# Side-chain replacements in a minibinder against an ImmA/IrrE family peptidase

The target was an ImmA/IrrE family metallo-endopeptidase from Peptacetobacter. The site lay in its C-terminal portion, where tyrosine-rich strands and polar loops adjoined hydrophobic helical residues.

Target sequence: MTKFEQLLDLAEKENIIVKFVDEIPEYRSEALYVARHGIRMILLANFLKDNMIHMTEVLAEELGHHFTSAGNNINPTNYFDKLTIAKCENKALRWACNFLVPIDELMVALRKNLSNIHELSDELSVSKDILLQSFYYLSLNHDYLHITDNRYLILSNYPNVYIYNKF

Starting minibinder, 63 residues: MEKKKIKSLKSKKVKKNGREYARVKAEFEDGSIEVFDFPLNDPEFTKEDQLKFIENPGGYKIV

Here is the predicted structure of the unmutated complex.
């Protein structure tokens, strides 16, 4: 089951309507999460169908808004400051990164003989941007992670990320 | 991947993400300069490990 299919199943389980539309009301949005009057809906722009990886990442972030309990902070009838909106988006993005790049899947991918970020992102079926963002969130709590044998993922130098052979 | 000989190291204590690090500025004999953050007093990643890492950081740089 693809991550996209898992996210659709998750949305259904949460009684969230996922709908593709030709235009999102705000031109700078590819998607919009709306929770009003007991209806929960995620609108996805139809053009996202042209890039399955990106579409999956967009859906994950919108579901992140639902699961981080930030849905009411994006109510269009309320005035929001930029700091409150940024906090809601950061929580949702962190949720999405944890869903798309679970630490156990990252470790499995790292045990393969991959030489760069492009090969790793291809293996995990995520964009480089999401992978870099996942490394950022991991770096907040981990200076390094043990991969296998003598190999370590070094996160303390983010945005520079290394695999180091201790011996 | 390029191994570099260290000409000098300078360090200062910095705080990020609520944790403290040794920020090491390494000047190499070829004139290049790089900056590294290492966790303080880590029994698993010693100063000897840090030195080996500084000398060959490009061996496994993925980002």
């Amino acid at each position: 089951m693809t991550k996209f299919e898992q996210l659709l199943d998750l949305a259904e389980k949460e009684n969230i309507i996922v709908k593709f539309v030709d235009e999102i009301p705000e031109y700078r949005s590819e998607a919009l999460y709306v929770a009003r009057h007991g209806i929960r809906m995620i609108l996805l722009a139809n053009f996202l169908k042209d890039n399955m990886i990106h579409m999956t990442e967009v859906l994950a972030e919108e579901l992140g808004h639902h699961f981080t309990s930030a849905g009411n902070n994006i109510n269009p009838t309320n005035y929001f400051d930029k700091l409150t909106i940024a906090k809601c988006e950061n929580k949702a993005l962190r949720w999405a990164c944890n869903f798309l790049v679970p630490i156990d899947e990252l470790m499995v991918a790292l045990r393969k003989n991959l030489s760069n970020i492009h090969e790793l992102s291809d293996e995990l079926s995520v964009s480089k941007d999401i992978l870099l963002q996942s490394f950022y969130y991991l770096s907040l709590n981990h200076d390094y992670l043990h991969i296998t044998d003598n190999r370590y993922l070094i996160l303390s130098n983010y945005p520079n990320v290394y695999i180091y052979n201790k011996f | 991947m390029e191994k570099k000989k260290i000409k000098s190291l300078k360090s200062k204590k910095v705080k990020k993400n609520g944790r403290e690090y040794a920020r090491v500025k390494a000047e190499f004999e070829d004139g290049s300069i790089e900056v590294f953050d290492f966790p303080l007093n880590d029994p698993e990643f010693t100063k000897e490990d840090q030195l080996k890492f500084i000398e060959n950081p490009g061996g496994y740089k993925i980002v």

All structures and outcomes described here were predicted, with no affinity measurements behind them. Each variant was made from the running best, initially the starting design, and compared with it. Replacements were carried forward only where stated.

## The strand beside target Ser156 and Asn157

D37L replaced binder Asp37, in the third strand, whose backbone hydrogen-bonded to target Ser156 and Asn157. The variant scored below the running best. Leucine kept those bonds, but the hydrogen bond from binder Lys16 to target Ser156 and the salt bridge from binder Glu44 to target Lys166 disappeared, suggesting an indirect cost.

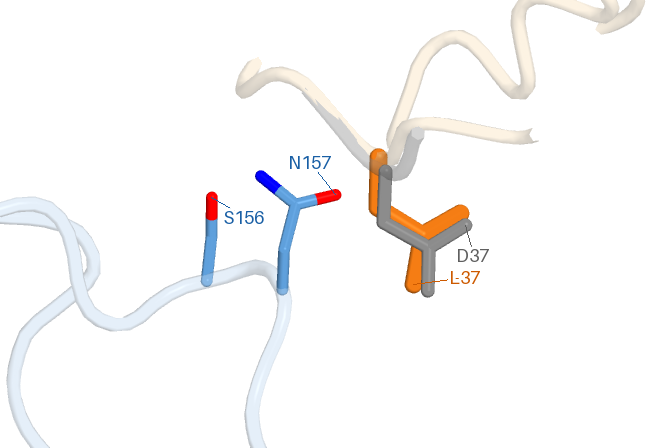
D37L beside target Ser156 and Asn157, with the old side chain gray, the new one orange and target residues blue. The close-ups each come from a single predicted structure, whose polar contacts are dashed; a bond that most other predictions lack is treated as absent in the text.

F36L/D37E changed the same aspartate together with binder Phe36, which rested against target Asn157. This pair also scored below the running best. Glu37 preserved the backbone bonds, while Leu36 only grazed target Asn157 and Tyr162. Reduced packing may have mattered, although the replacements were not tested separately.

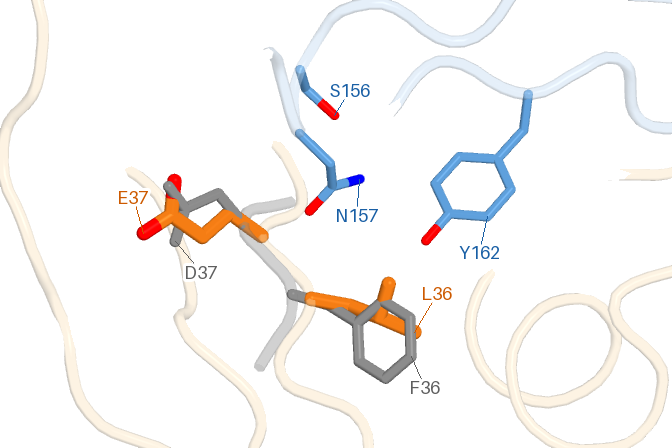
F36L/D37E with target Ser156, Asn157 and Tyr162.

## The helix, tail and neighbouring strand

In F53I/V63S, the binder's helix lost Phe53, which contacted target Ile154, Tyr162 and Tyr164, and its tail lost Val63, which lay against target Ile117, Leu132, Phe135 and Val161. The variant scored above the running best, and both replacements were carried forward. Ile53 retained the tyrosine contacts, Ser63 hydrogen-bonded to the backbone of target Pro159 and Val161, and binder Asp49 gained a side-chain bond to target Tyr164. New polar contacts may have outweighed the lost packing, but neither replacement could be credited alone.

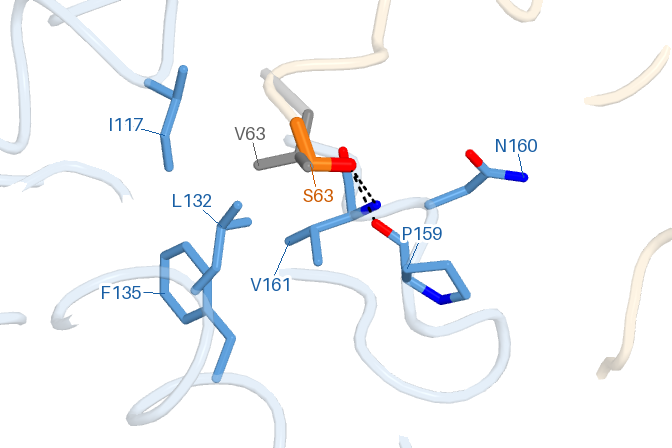
V63S among target Ile117, Leu132, Phe135, Pro159, Asn160 and Val161.

F38L altered binder Phe38, a third-strand residue in marginal contact with target Ser156. It scored below the running best. Leucine made the same faint contact, so the interface offered no clear explanation.

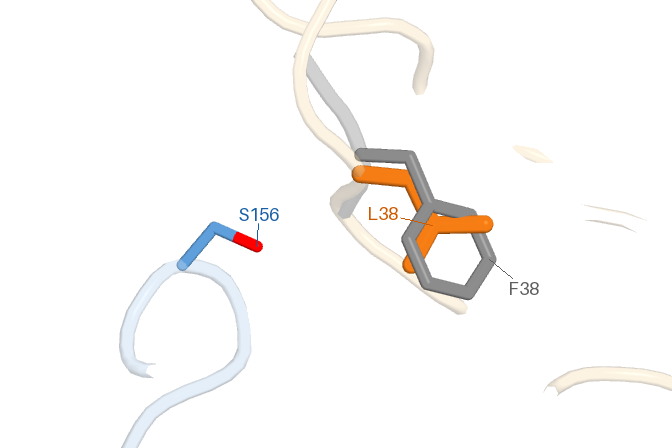
F38L near target Ser156.

Binder Lys52, in the helix, leaned on target Tyr164 and became arginine in K52R. The variant scored about level with the running best. Arg52 also reached target Phe167, an addition that apparently counted for little.

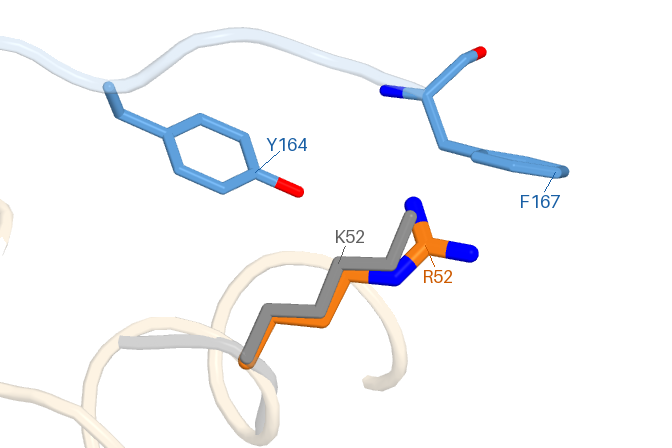
K52R with target Tyr164 and Phe167.

## Contacts around target Leu140 and Tyr164

N17Q/D49Q replaced binder Asn17, a loop residue touching target Leu140, and helical Asp49, which hydrogen-bonded to target Tyr164 and formed a salt bridge with target Lys166. The result scored far below the running best. The binder could not be placed reliably, leaving the new contacts and the responsible replacement unknown.

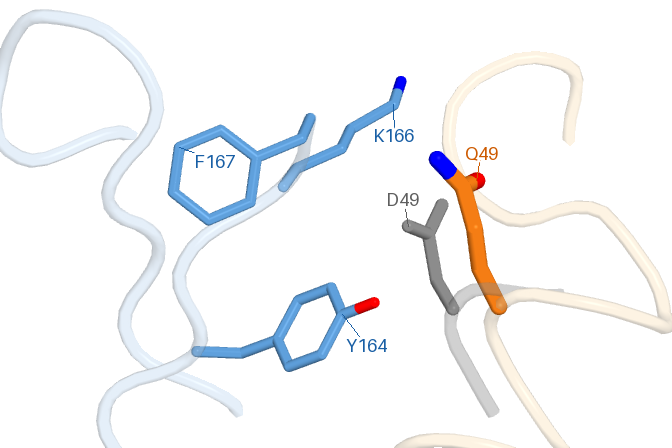
D49Q near target Tyr164, Lys166 and Phe167.

In the binder's tail, Tyr60 lay across target Tyr162, Ile163 and Tyr164, pairing its backbone with that of Ile163. Its replacement, Y60L, scored below the running best. Leucine kept only the packing against target Ile163, and binder Ile53, Lys61 and Ile62 also lost contacts. The broad ring probably helped seat the tail.

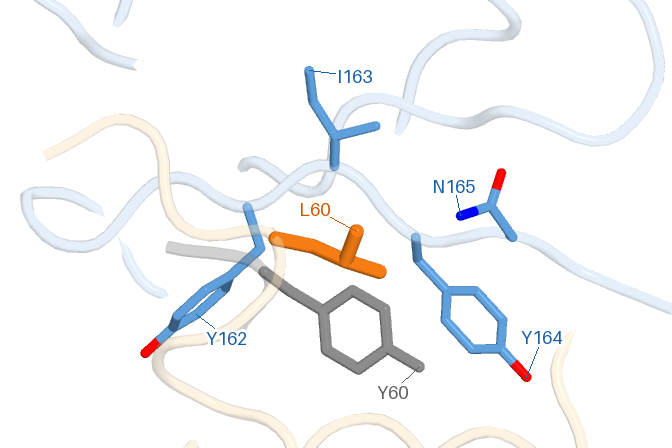
Y60L alongside target Tyr162, Ile163, Tyr164 and Asn165.

R19K/F45K introduced lysine in the binder's second strand and in a loop. Arg19 had hydrogen-bonded to the backbone of target Ser139 and Leu140 and paired with target Asp143, while Phe45 had touched target Tyr144, Ile154 and Tyr164. The variant scored far below the running best and yielded no dependable pose. Lysine offers fewer hydrogen-bond donors than arginine and suits hydrophobic patches poorly, so either change could have contributed.

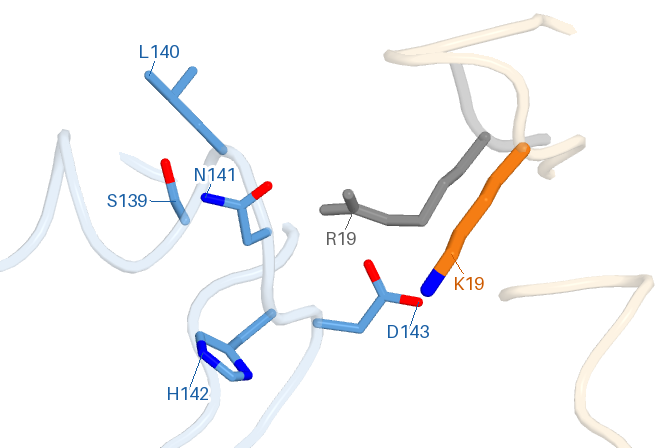
R19K, laid onto the earlier design's pose, beside target Ser139 through Asp143.

Y21L replaced binder Tyr21, a second-strand residue that hydrogen-bonded to target Asp143 and touched target Ser156. Scoring above the running best, it was carried forward. Leu21 scarcely reached either residue, but binder Arg19 gained contact with target His142, and binder Pro39 with target Tyr144. The smaller side chain may have let its neighbours settle closer.

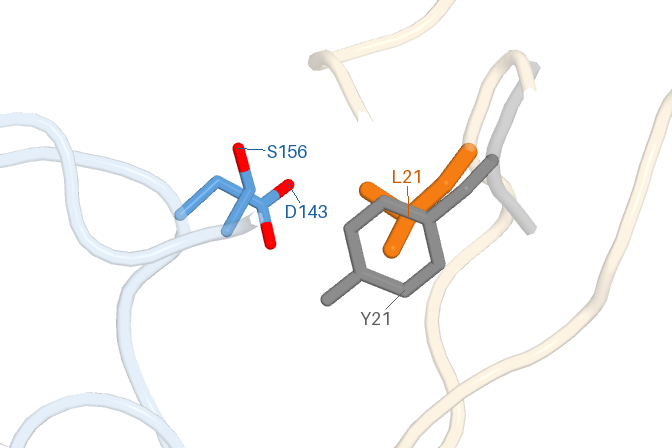
Y21L with target Asp143 and Ser156.

## The target's aromatic face and strand edge

F45W/D49G enlarged binder Phe45, which sat against target Ile154 and Tyr164, and removed the Asp49 side chain that engaged target Tyr164 and Lys166. The pair scored below the running best. Tryptophan reached the same partners as phenylalanine, whereas glycine lost the hydrogen bond and salt bridge. That loss, the added bulk or glycine's tendency to destabilize helices could have been responsible.

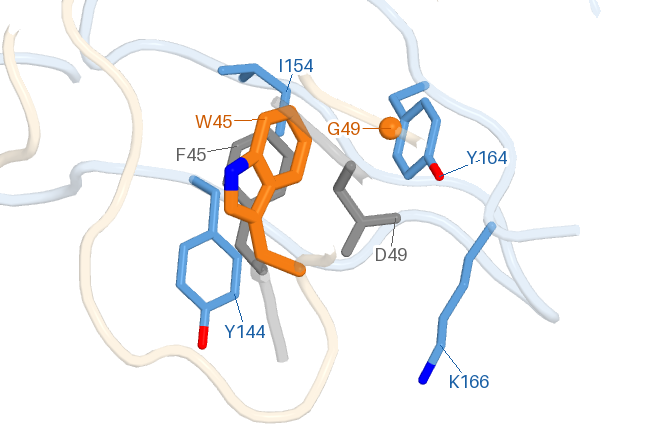
F45W/D49G with target Tyr144, Ile154, Tyr164 and Lys166.

F45Y/I62L added a hydroxyl to the same binder phenylalanine and reshaped Ile62, a tail residue nestled among target Asn116, Phe135, Val161 and Ile163. This variant scored far below the running best. The pose shifted, Tyr45 lost target Tyr164, and Leu62 lost both target Ile163 and a backbone bond to target Ile117. At least one position thus seemed sensitive even to conservative change.

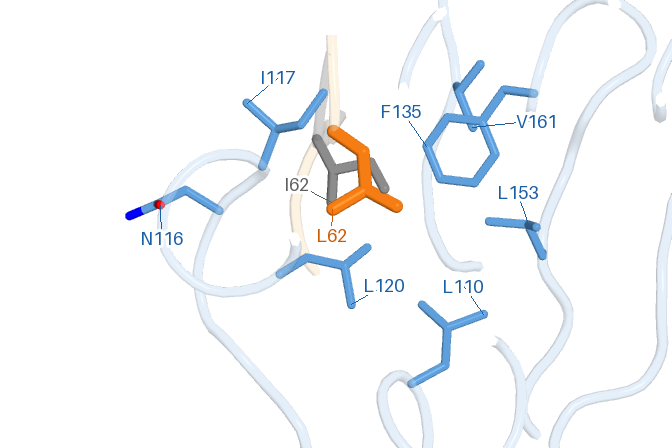
I62L amid target residues including Asn116, Ile117, Phe135 and Val161.

Y60K put lysine in place of the binder ring spanning target Tyr162 through Tyr164. It scored below the running best. Backbone pairing survived, but packing against target Ile163 did not. Like leucine, lysine apparently covered only part of the surface that tyrosine reached.

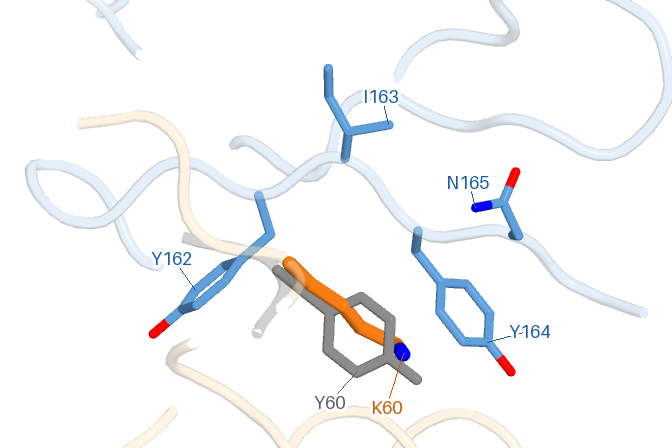
Y60K beside target Tyr162 through Asn165.

Binder Phe36, by now only brushing target Asn157 and Tyr162, became glutamate in F36E. The variant scored far below the running best, even though Glu36 hydrogen-bonded to both. The contacts did not explain this; possibly the charge was costly to bury, or the ring had supported the binder's own fold.

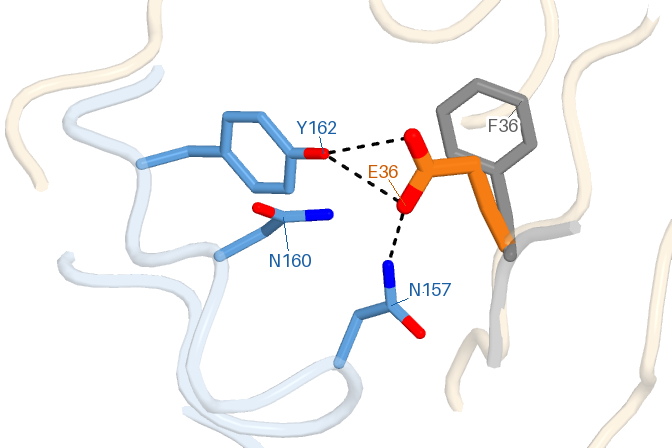
F36E with target Asn157, Asn160 and Tyr162.

S63P replaced the binder's terminal serine, which bonded to the backbone of target Pro159 and Val161. Proline scored below the running best. It instead met target Asn116 and Ile117, while binder Ile62 lost its backbone bond to the latter. Proline lacks both a hydroxyl and a backbone NH, which probably prevented the earlier arrangement.

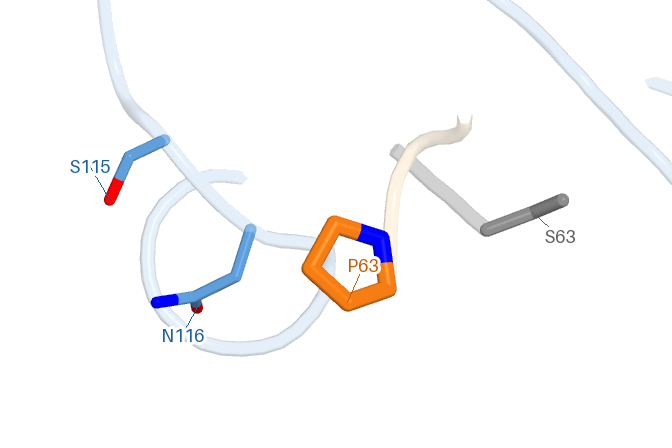
S63P near target Ser115 and Asn116, with the old binder laid onto the new pose.

## The polar margins and adjoining tail

D49N removed the charge from binder Asp49, the partner of target Tyr164 and Lys166. It scored about the same as the running best. Asparagine gave up the salt bridge but kept the hydrogen bond to target Tyr164 and added one to the backbone of target Phe167. The charge therefore appeared dispensable when other contacts compensated.

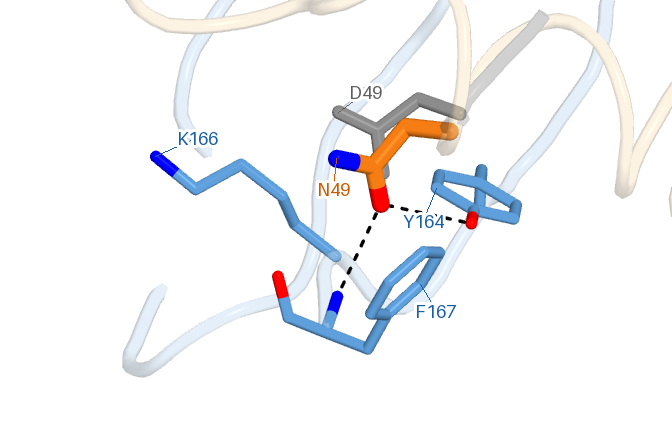
D49N with target Tyr164, Lys166 and Phe167.

E44Q/D49S changed that aspartate along with binder Glu44, a loop residue hydrogen-bonded to target Tyr152 and, through its backbone, to target Lys166. The combination scored far below the running best, and no trustworthy placement emerged. Serine may have been too short, or losing both charges near the target lysine too costly.

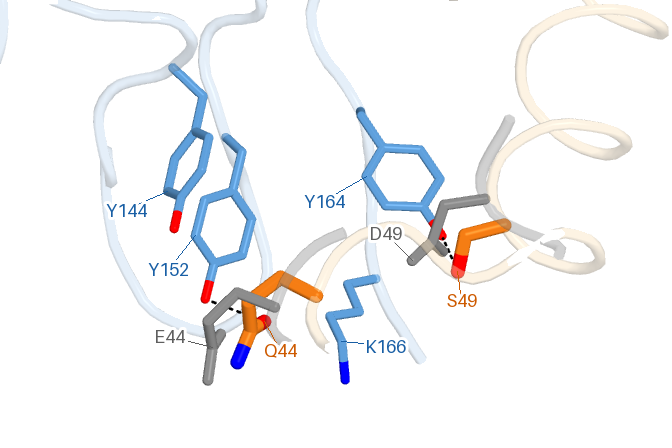
E44Q/D49S near target Tyr144, Tyr152, Tyr164 and Lys166.

In the binder's tail, K61Q/S63A replaced Lys61, which contacted target Asn160 and Tyr162, and Ser63, which bonded to target Pro159 and Val161. The variant scored on a par with the running best. Gln61 preserved a hydrogen bond to target Asn160, and Ala63 paired its backbone with target Val161, suggesting that neither the charge nor the hydroxyl was essential.

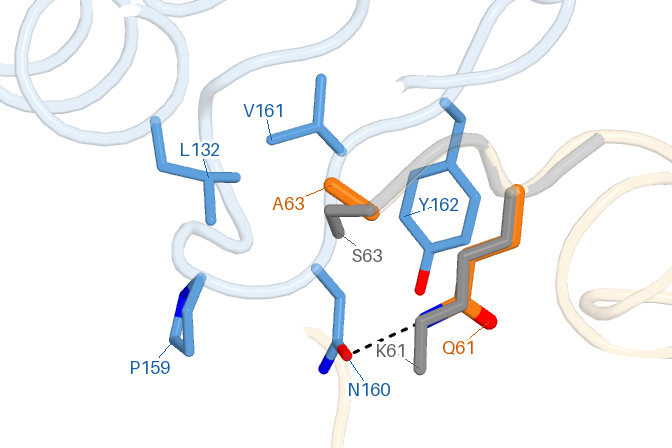
K61Q/S63A with target Leu132 and Pro159 through Tyr162.

R19L replaced binder Arg19, whose contacts ran from target Ser139 to Asp143. It scored below the running best. Leucine still touched target Asn141 and His142 but supplied neither the hydrogen bonds nor the salt bridge, the likely cause of the decline.

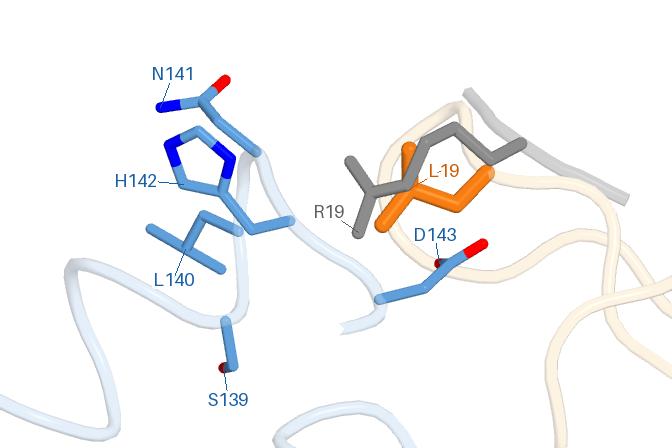
R19L beside target Ser139 through Asp143.

P57F/Y60N changed binder Pro57, a loop residue just within reach of target Tyr162, and Tyr60, which covered target Tyr162 through Tyr164. Together they scored below the running best. Phe57 added no appreciable contact, while Asn60 kept the backbone pairing but packed only against target Tyr162, consistent with a preference for tyrosine there.

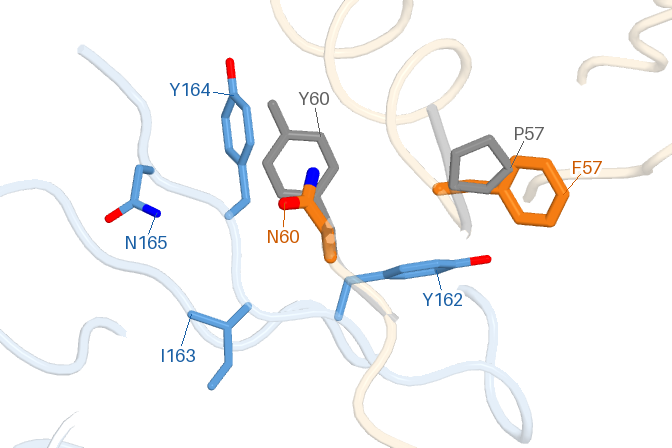
P57F/Y60N alongside target Tyr162 through Asn165.

## The whole interface

The overall best design carried Y21L/F53I/V63S and scored far above the start, with a confidently predicted interface.

Final sequence: MEKKKIKSLKSKKVKKNGRELARVKAEFEDGSIEVFDFPLNDPEFTKEDQLKIIENPGGYKIS

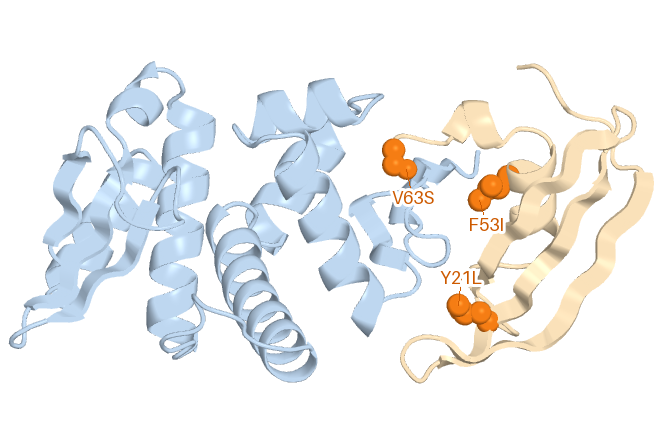
The final complex, with the target pale blue, the binder pale orange and the side chains of Y21L/F53I/V63S as orange spheres.

The predictions favored a binder that covered the target's Ile154, Tyr162 and Tyr164 with hydrophobic side chains and paired its tail with the backbone of target Val161 and Ile163. On the binder, this meant phenylalanine at 45, tyrosine at 60 and isoleucine at 53 and 62, although only position 60 was tested alone. Around these, they favored arginine at 19 facing target Asp143, leucine over tyrosine at 21, aspartate or asparagine at 49 to hydrogen-bond with target Tyr164, and a small serine or alanine at 63.

The predictions disfavored glutamate at binder position 36, leucine at 19, 37 or 38, proline at 63, and loss of the ring at 60. Every pair that altered binder Asn17, Glu44, Phe45 or Ile62 also scored lower, making their retention the cautious choice. Added contacts alone were a poor guide to predicted binding.